Recognition of a proline-lined hydrophobic patch on a HIT domain protein by a three-helix face

The target is a HIT domain-containing protein from Actinomycetes, possibly one domain of a longer chain. HIT proteins take their name from a histidine triad motif and typically bind nucleotides. The surface covered by the binder is largely nonpolar. A loop supplies P25, V26 and P27, strands supply W31, M33 and M89, and a helix supplies I107 and H110, with L114 in the loop beyond. H110 stands out as a group that can both stack and hydrogen bond.

Target sequence: MCALGASATDAQIIYKDRAWTAASPVPVPGWIMLFSNRHNEGVWELGVDEAAQFGRLTVLLTGALKEVCDADRVYVMYAGETSLHFHAMLMARGADIPDEWRGPALINQHSELLDPDRANDVLASLRKKLDVMSS

The binder is a 93-residue helical minibinder. In the starting model its helix 3 does most of the work. F64 lies at the centre, against P25, V26, W31, M89, I107 and H110. Around it, T57 and Q60 touch P27, L61 touches L114, D65 hydrogen bonds to H110, M67 meets M33 and M68 meets I107. Helix 2 adds K35, which rests on L114.

Starting design: SEPEEVREIAEEFLRELRERLEKATSPSTRKYISKMIELLSGAKGSSAESILKTLETAYQLANFDLMMGGGDDPELVREIEAVMEEVREIMNR

Predicted complex (target, then binder):
Amino acid sequence: MCALGASATDAQIIYKDRAWTAASPVPVPGWIMLFSNRHNEGVWELGVDEAAQFGRLTVLLTGALKEVCDADRVYVMYAGETSLHFHAMLMARGADIPDEWRGPALINQHSELLDPDRANDVLASLRKKLDVMSS
Amino acid sequence: SEPEEVREIAEEFLRELRERLEKATSPSTRKYISKMIELLSGAKGSSAESILKTLETAYQLANFDLMMGGGDDPELVREIEAVMEEVREIMNR
Repeated sequence: MCALGASATDAQIIYKDRAWTAASPVPVPGWIMLFSNRHNEGVWELGVDEAAQFGRLTVLLTGALKEVCDADRVYVMYAGETSLHFHAMLMARGADIPDEWRGPALINQHSELLDPDRANDVLASLRKKLDVMSS
Repeated sequence: SEPEEVREIAEEFLRELRERLEKATSPSTRKYISKMIELLSGAKGSSAESILKTLETAYQLANFDLMMGGGDDPELVREIEAVMEEVREIMNR
């Protein structure tokens, strides 16, 4: 993860509250990063209210991704080995993804999956869906 | 001549990327530099806006690759950012 808050532009952010930010980390359609606003270095350091909101947002965002991207699955993954600030990758996996790319290693195919126009269309659809749900 | 200036900047940056690719040894670094060359080569004859969008994609790709622990050229991230700013300044004249 590049420097949090400093690297994400308003155009990349689709959701933000006091504890969490969801943003596009790379212009691959249906890839969203959900990261904590307060510096935490793992799920074990989340406060109870932060953790509860993380669970709610994970369900909300993966459901929205599955619908908007017409995805077969939406992966939820974090390891924190390189960037310590807590974040989870949410990756919509459609039927068009080759079998050999499926699973956790999908994240390594980011340069092959770039599609900025489609990614921006997905972000716009997600924002619209989240505004209706949150208002 | 905004379009010509931006295209010349893109051409010069393409030359720099090709030189970096020749020197790069990490497979991850070579992969994303190759992708940047591909993207920018496709956009260089286009509008200044299209070139800027392509640079923004390259910037996001480079930052994401560093986050993943694959990229080993953080100076390239700064150079892409500098080129983007130069293009933006020309477009805002």

The structures and the effects described here are all computed by a structural model; they are plausible, but none has been tested by experiment.

1. The variant K35G/L39V/L66Y changes two residues on binder helix 2 and one on helix 3, and its predicted effect is negative. The best design so far remains the starting design. K35 had rested on the target's L114, and G35 has no side chain to do so. Positions 39 and 66 stay at the margin, near L114 and T82 respectively. Loss of the long lysine chain may contribute, but the three substitutions are not separated.

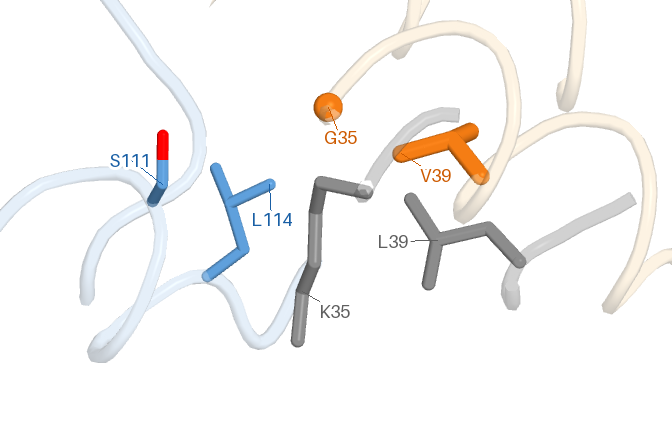
Close-up of K35G and L39V near the target's S111 and L114, with old side chains in gray, new ones in orange and target residues in blue. Only one of the repeated predictions is pictured each time, with dashes for its possible hydrogen bonds; a bond that most other predictions lack is treated as absent in the text.

2. The variant M67Q/P74E, on helices 3 and 4, comes out level with the best design so far in the prediction, and is not carried forward. M67 had packed on the target's M33; Q67 lies against A3 and L4 instead. Position 74 touches nothing on the target before or after. Nearby, L61 gains H110 while M68 loses I107. A flexible side chain of either kind seems able to find a partner here, perhaps because the site is not strictly nonpolar.

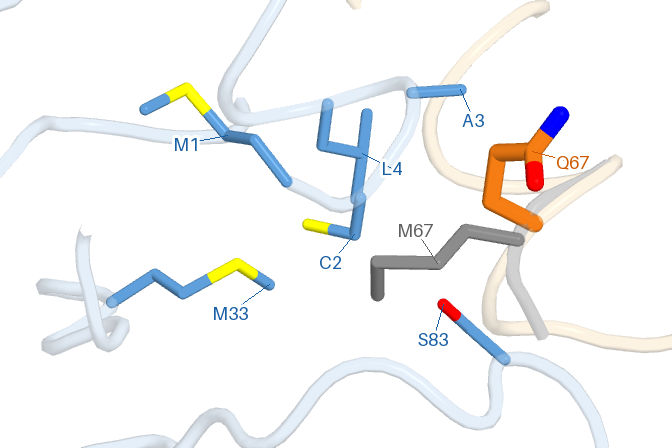
Close-up of M67Q near the target's A3, L4 and M33.

3. The variant G69Q, near the end of binder helix 3, is expected neither to help nor to hurt, so the starting design still stands. G69 only grazes the target's T82. Q69 reaches further, hydrogen bonding to N108 and packing on H110. M68 shifts as well, giving up I107 for M33 and H87. The new contacts may simply be offset by those lost, though the model does not settle this.

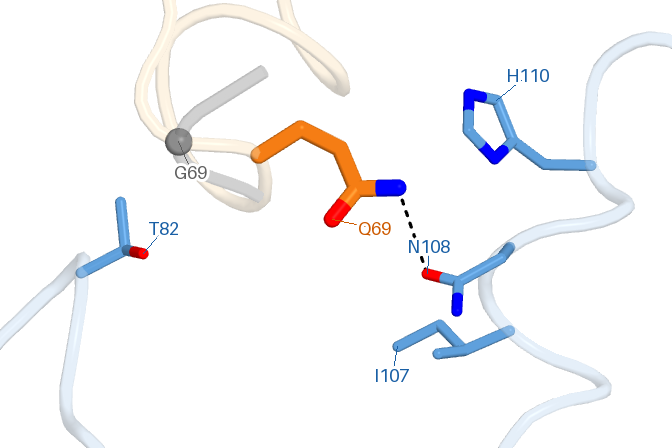
Close-up of G69Q near the target's N108 and H110.

4. The variant K35L, on binder helix 2, comes out behind in the prediction, and the best design so far is unchanged. The side chain moves from the target's L114 to S111. Y32 gains packing and a hydrogen bond at H110, and Q60 gains V26, but F64 loses W31 and D65 loses its hydrogen bond to H110. One likely reason is that an uncharged, greasy leucine gains little beside a polar serine.

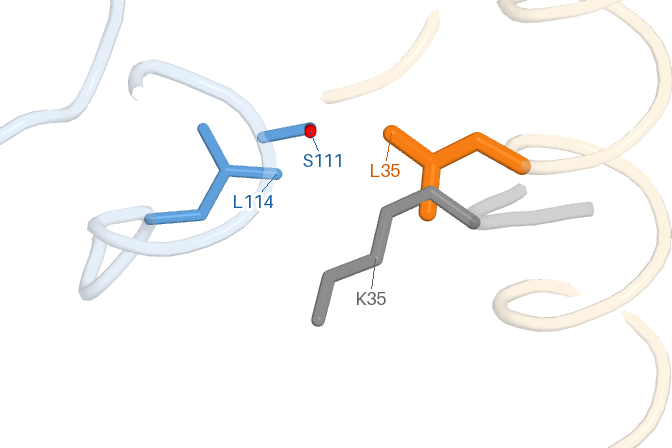
Close-up of K35L near the target's S111 and L114.

5. The variant Q60R/D65Q, with both substitutions on binder helix 3, has a positive predicted effect and becomes the best design so far. Q60 had touched only the target's P27. R60 spans Q12, V26 and P27 and also forms hydrogen bonds to S24, one of them to its backbone. Q65 keeps the hydrogen bond to H110 that D65 made, and packs on that residue too. Arginine's length and several polar groups plausibly suit this loop, but the pair was tried together, so the gain cannot yet be divided.

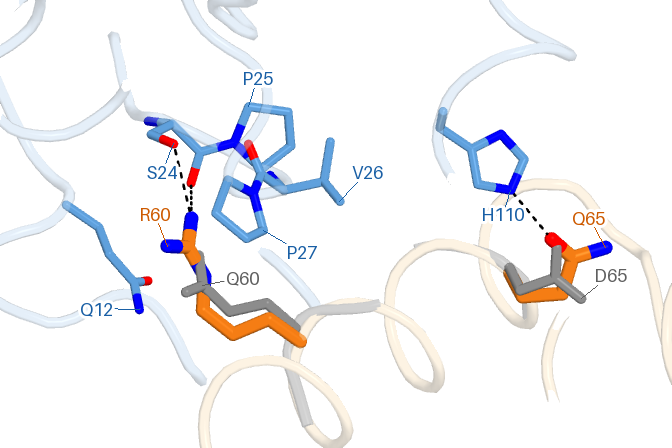
Close-up of Q60R and D65Q near the target's Q12, S24, V26, P27 and H110.

6. The variant F64L/Q65Y alters two neighbours on binder helix 3 and is expected to hurt badly; it is set aside. F64 had filled the middle of the interface, touching six target residues from P25 to H110, while Q65 bonded to H110. For the variant, the model cannot place the binder with confidence, so no new contacts can be read. Leucine is smaller than phenylalanine and lacks its aromatic ring, which may leave the centre underfilled, but Q65Y could be equally to blame.

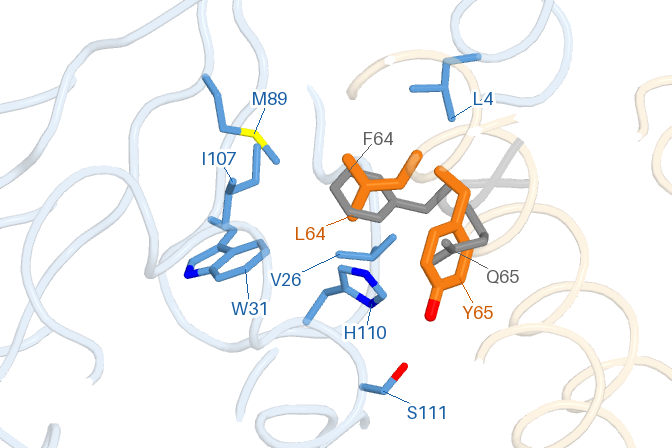
Close-up of F64L and Q65Y near the target's V26, W31, M89, I107 and H110.

7. The variant M68I, on binder helix 3, leaves the prediction essentially where it was, and the best design so far is kept. M68 had packed on the target's I107 and H110; I68 retains only I107. L61 picks up H110, while T57 loses P116. Both side chains are nonpolar, which may be why the exchange costs so little.

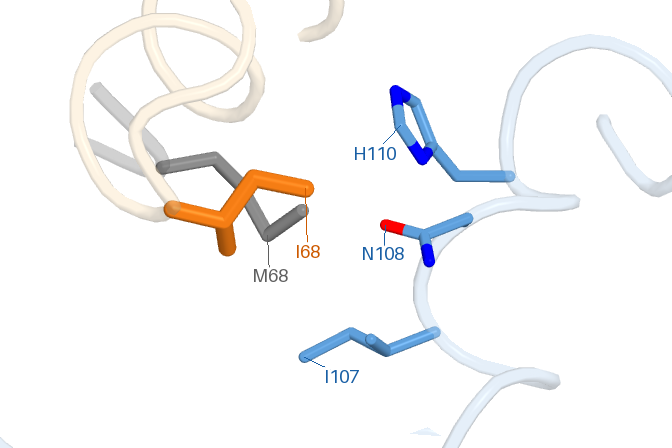
Close-up of M68I near the target's I107 and H110.

8. The variant M67N, one turn of helix after F64, makes no clear difference in the prediction and is not adopted. M67 had packed on the target's L4 and M33, and N67 keeps only L4. The neighbours rearrange: N63 and M68 both reach L4, and M68 takes up M33 while leaving I107. This redistribution may compensate for the shorter, polar side chain.

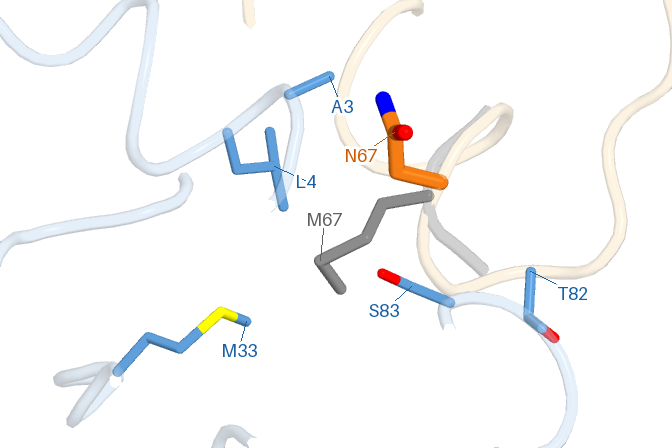
Close-up of M67N near the target's L4 and M33.

9. The variant G69L, at the end of binder helix 3, comes out ahead in the prediction and is the new best design so far. Where G69 only grazed T82, L69 packs on the target's I107 and H110. K31 now hydrogen bonds to Q109, L61 gains H110 and M67 gains A3, at the cost of M67 on M33 and M68 on I107. A nonpolar side chain is a natural match for I107, a contact that glutamine did not make in the earlier variant.

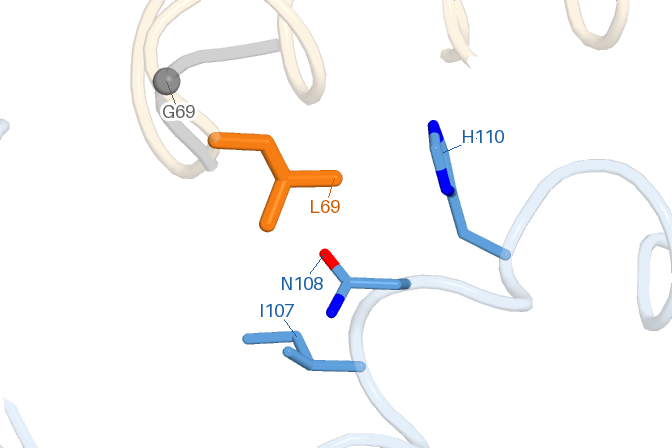
Close-up of G69L near the target's I107 and H110, with the old binder laid onto the new pose.

10. The variant K31Y, on binder helix 2, has a strongly negative predicted effect, and the best design so far stays in place. K31 had hydrogen bonded to the target's Q109 and packed on E112. Y31 hydrogen bonds to E112 and packs on it and on S111, but loses Q109, and K35 leaves L114 as T57 gains it. Tyrosine lacks the positive charge that suits acidic E112, though the contacts alone hardly account for so large a drop.

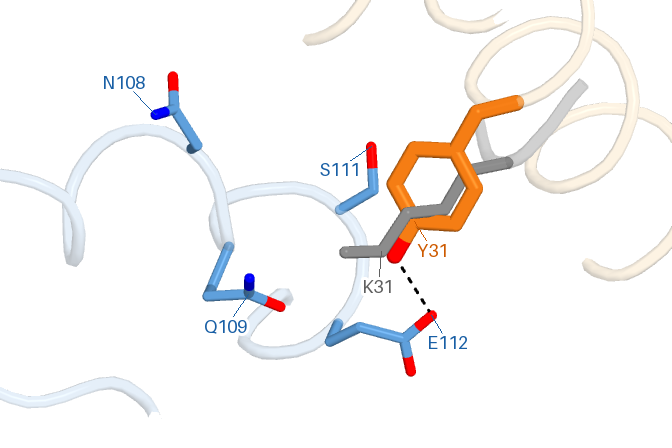
Close-up of K31Y near the target's Q109, S111 and E112.

11. The variant K31L/M67E, on helices 2 and 3, is expected to hurt, and is not kept. L31 does little more than graze the target's E112 and has no polar group to replace the hydrogen bond to Q109. E67 still packs on A3 and L4, as M67 did, and L61 loses S111. The visible losses lie mostly around position 31, but the new negative charge at 67 cannot be excluded as a cause.

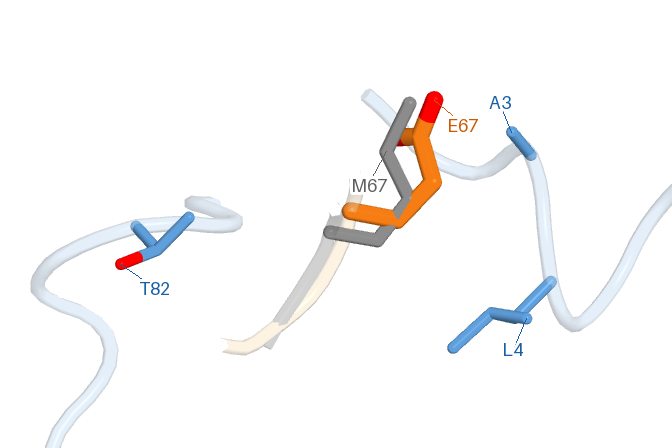
Close-up of M67E near the target's A3 and L4.

12. The variant K31R/R60Q, again on helices 2 and 3, falls behind in the prediction, leaving the best design so far as it was. R31 keeps the positive charge but bonds to the backbone of the target's N108 instead of Q109, and no longer packs on E112. Q60 returns to touching P27 alone, without Q12, V26 or the hydrogen bonds to S24. Glutamine's shorter, uncharged side chain may explain part of the loss; the share due to K31R is unknown.

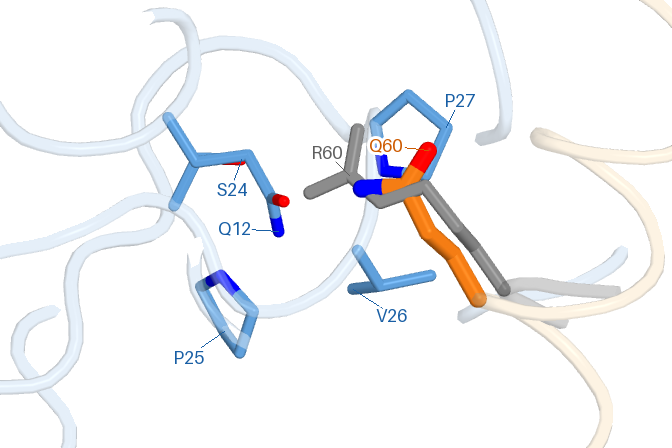
Close-up of R60Q near the target's Q12, S24, V26 and P27.

13. The variant K31D/F64M changes helix 2 and the centre of helix 3, and its predicted effect is severely negative. It is discarded. The model gives no trustworthy placement, so only the previous contacts can be discussed: K31 with the target's Q109 and E112, and F64 with its six partners. Aspartate would put a negative charge near acidic E112, and methionine would remove the aromatic ring. Either could be responsible.

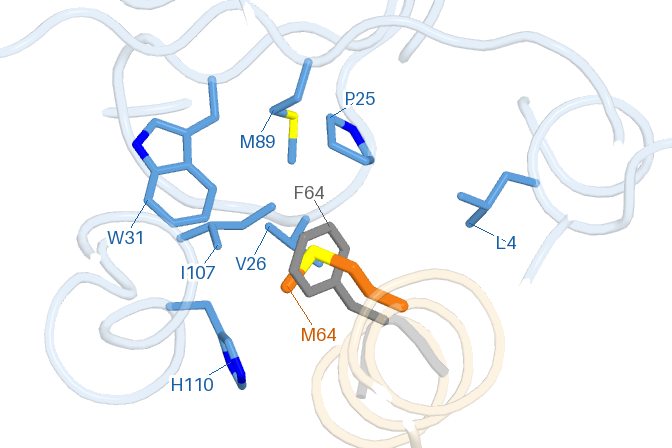
Close-up of F64M near the target's V26, W31, M89, I107 and H110.

14. The variant R60S, on binder helix 3, is expected to hurt, and R60 is retained. The arginine had packed on the target's Q12, V26 and P27 and hydrogen bonded to S24. S60 touches V26 only. With a single substitution, the loss can be assigned to this position, and serine is probably just too short to replace those contacts.

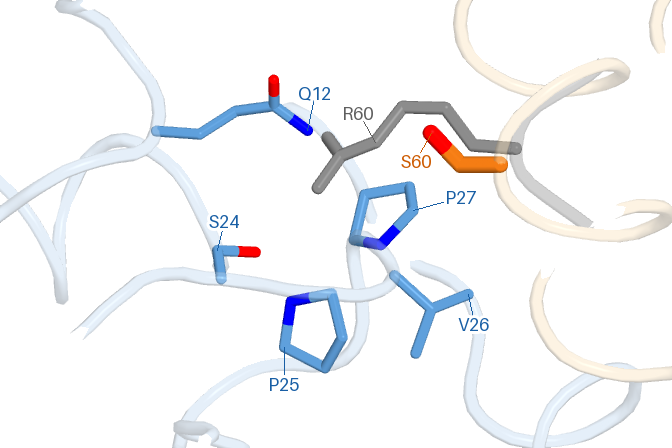
Close-up of R60S near the target's Q12, S24, V26 and P27.

15. The variant Y32V/L61A trims one residue on helix 2 and one on helix 3; it is expected to help, and becomes the best design so far. V32 stays at the edge of the target's H110 and S111, much as Y32 did at S111. L61 had packed on H110, S111 and L114; A61 keeps L114, and its backbone hydrogen bonds to H110. T57 gains P27 and L114, while K35 loses L114, M67 loses A3, and Q65 trades its hydrogen bond to H110 for packing. Smaller side chains may give neighbours such as T57 more room, but the two substitutions are not separated.

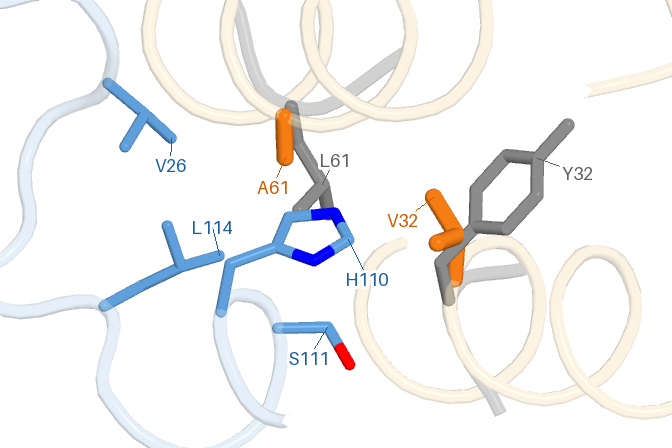
Close-up of L61A and Y32V near the target's H110, S111 and L114.

16. The variant R60T, on binder helix 3, has a negative predicted effect and is not carried forward. T60 still packs on the target's V26 and P27, but Q12 and the hydrogen bonds to S24 are gone, and T57 loses P27. Retaining the nonpolar contacts is evidently not enough in the model, which suggests that arginine's longer, polar reach matters.

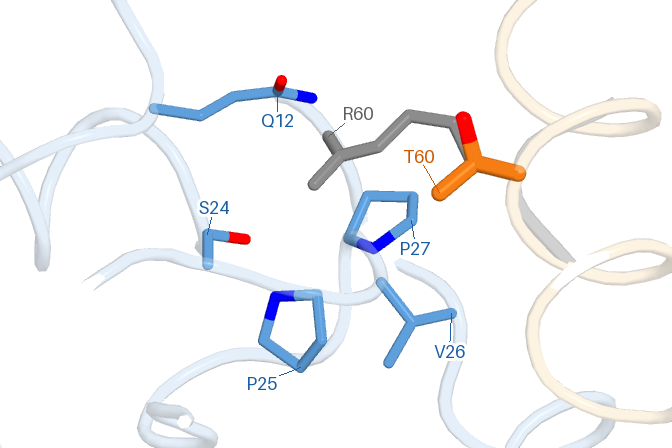
Close-up of R60T near the target's Q12, S24, V26 and P27.

17. The variant S50K, at the far end of binder helix 3, is predicted to make no real difference, and the best design so far is unchanged. Neither S50 nor K50 touches the target, and no other contact changes. That fits a position outside the interface.

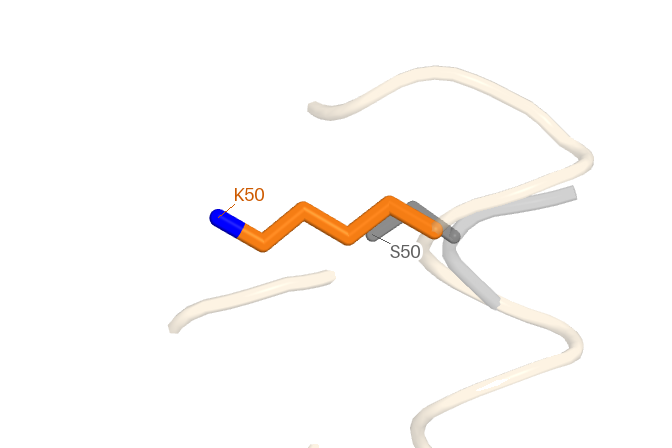
Close-up of S50K, with no target residue near enough to be drawn.

18. The variant F13M/T29D/L66V, spread over helices 1, 2 and 3, comes out ahead in the prediction and is carried forward. Positions 13 and 29 do not touch the target, and position 66 still only skims T82. Elsewhere, V32 gains H110, M68 gains M89 and Q65 recovers its hydrogen bond to H110 while giving up packing there; A61 loses its backbone bond to H110. These small shifts do not clearly explain the gain, and none of the three substitutions can be singled out.

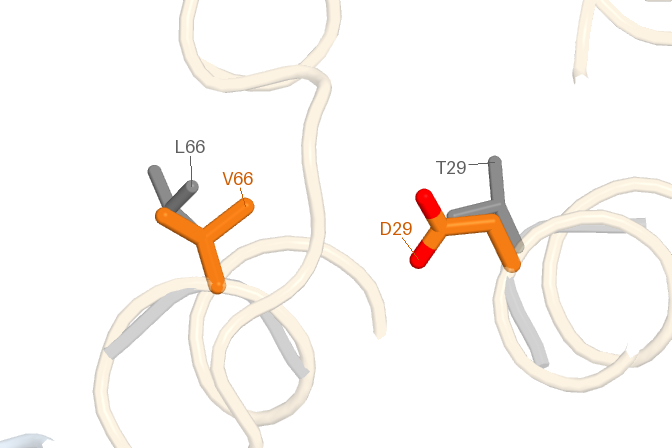
Close-up of L66V and T29D, with no target residue near enough to be drawn.

This last variant is the overall best, and it is predicted to be far better than the starting design. It carries F13M, T29D, Y32V, Q60R, L61A, D65Q, L66V and G69L. In its confidently modelled interface, K35 now forms a salt bridge with the target's E112, alongside K31.

Final design: SEPEEVREIAEEMLRELRERLEKATSPSDRKVISKMIELLSGAKGSSAESILKTLETAYRAANFQVMMLGGDDPELVREIEAVMEEVREIMNR

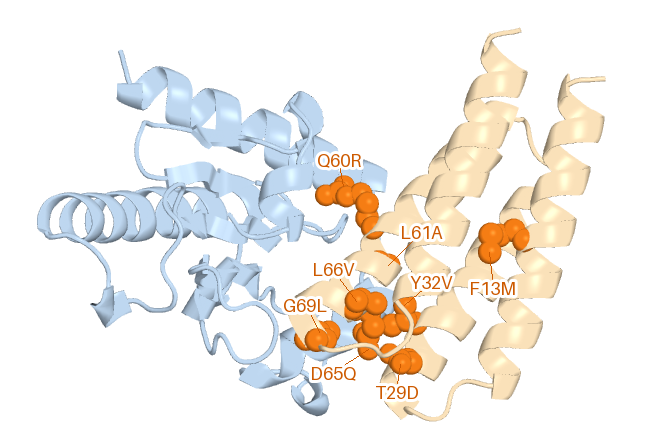
The whole final complex, with the target in pale blue, the binder in pale orange and the side chains that differ from the start as orange spheres.

What this target wants from a binder, as far as the predictions show, is a nonpolar helix face with polar, positively charged reach at its edges. At the centre they favor an aromatic side chain, F64, against P25, V26, W31, M89, I107 and H110; leucine and methionine both fared very badly there, though each came with a second substitution. At position 60 they favor arginine, which spans Q12, V26 and P27 and bonds to S24. Serine and threonine were each worse on their own, and glutamine was worse alongside K31R.

Near I107, leucine at 69 is favored over glycine, whereas glutamine brought no gain in an earlier background. Beside E112, lysine is favored at 31 and 35. Tyrosine at 31 and leucine at 35 each hurt alone; the other replacements there also lost, but in company. Glutamine at 65 keeps a hydrogen bond to H110, as aspartate could, so its own benefit is unproven. Small residues at 32 and 61 are favored as a pair.

Positions 67 and 68 look more forgiving: asparagine at 67 and isoleucine at 68 changed little. The things to avoid are a shrunken centre, a short side chain at 60, and the loss of positive charge facing E112. The gain from F13M/T29D/L66V is a reminder that substitutions with little or no target contact can also matter in the model, for reasons the contacts do not reveal.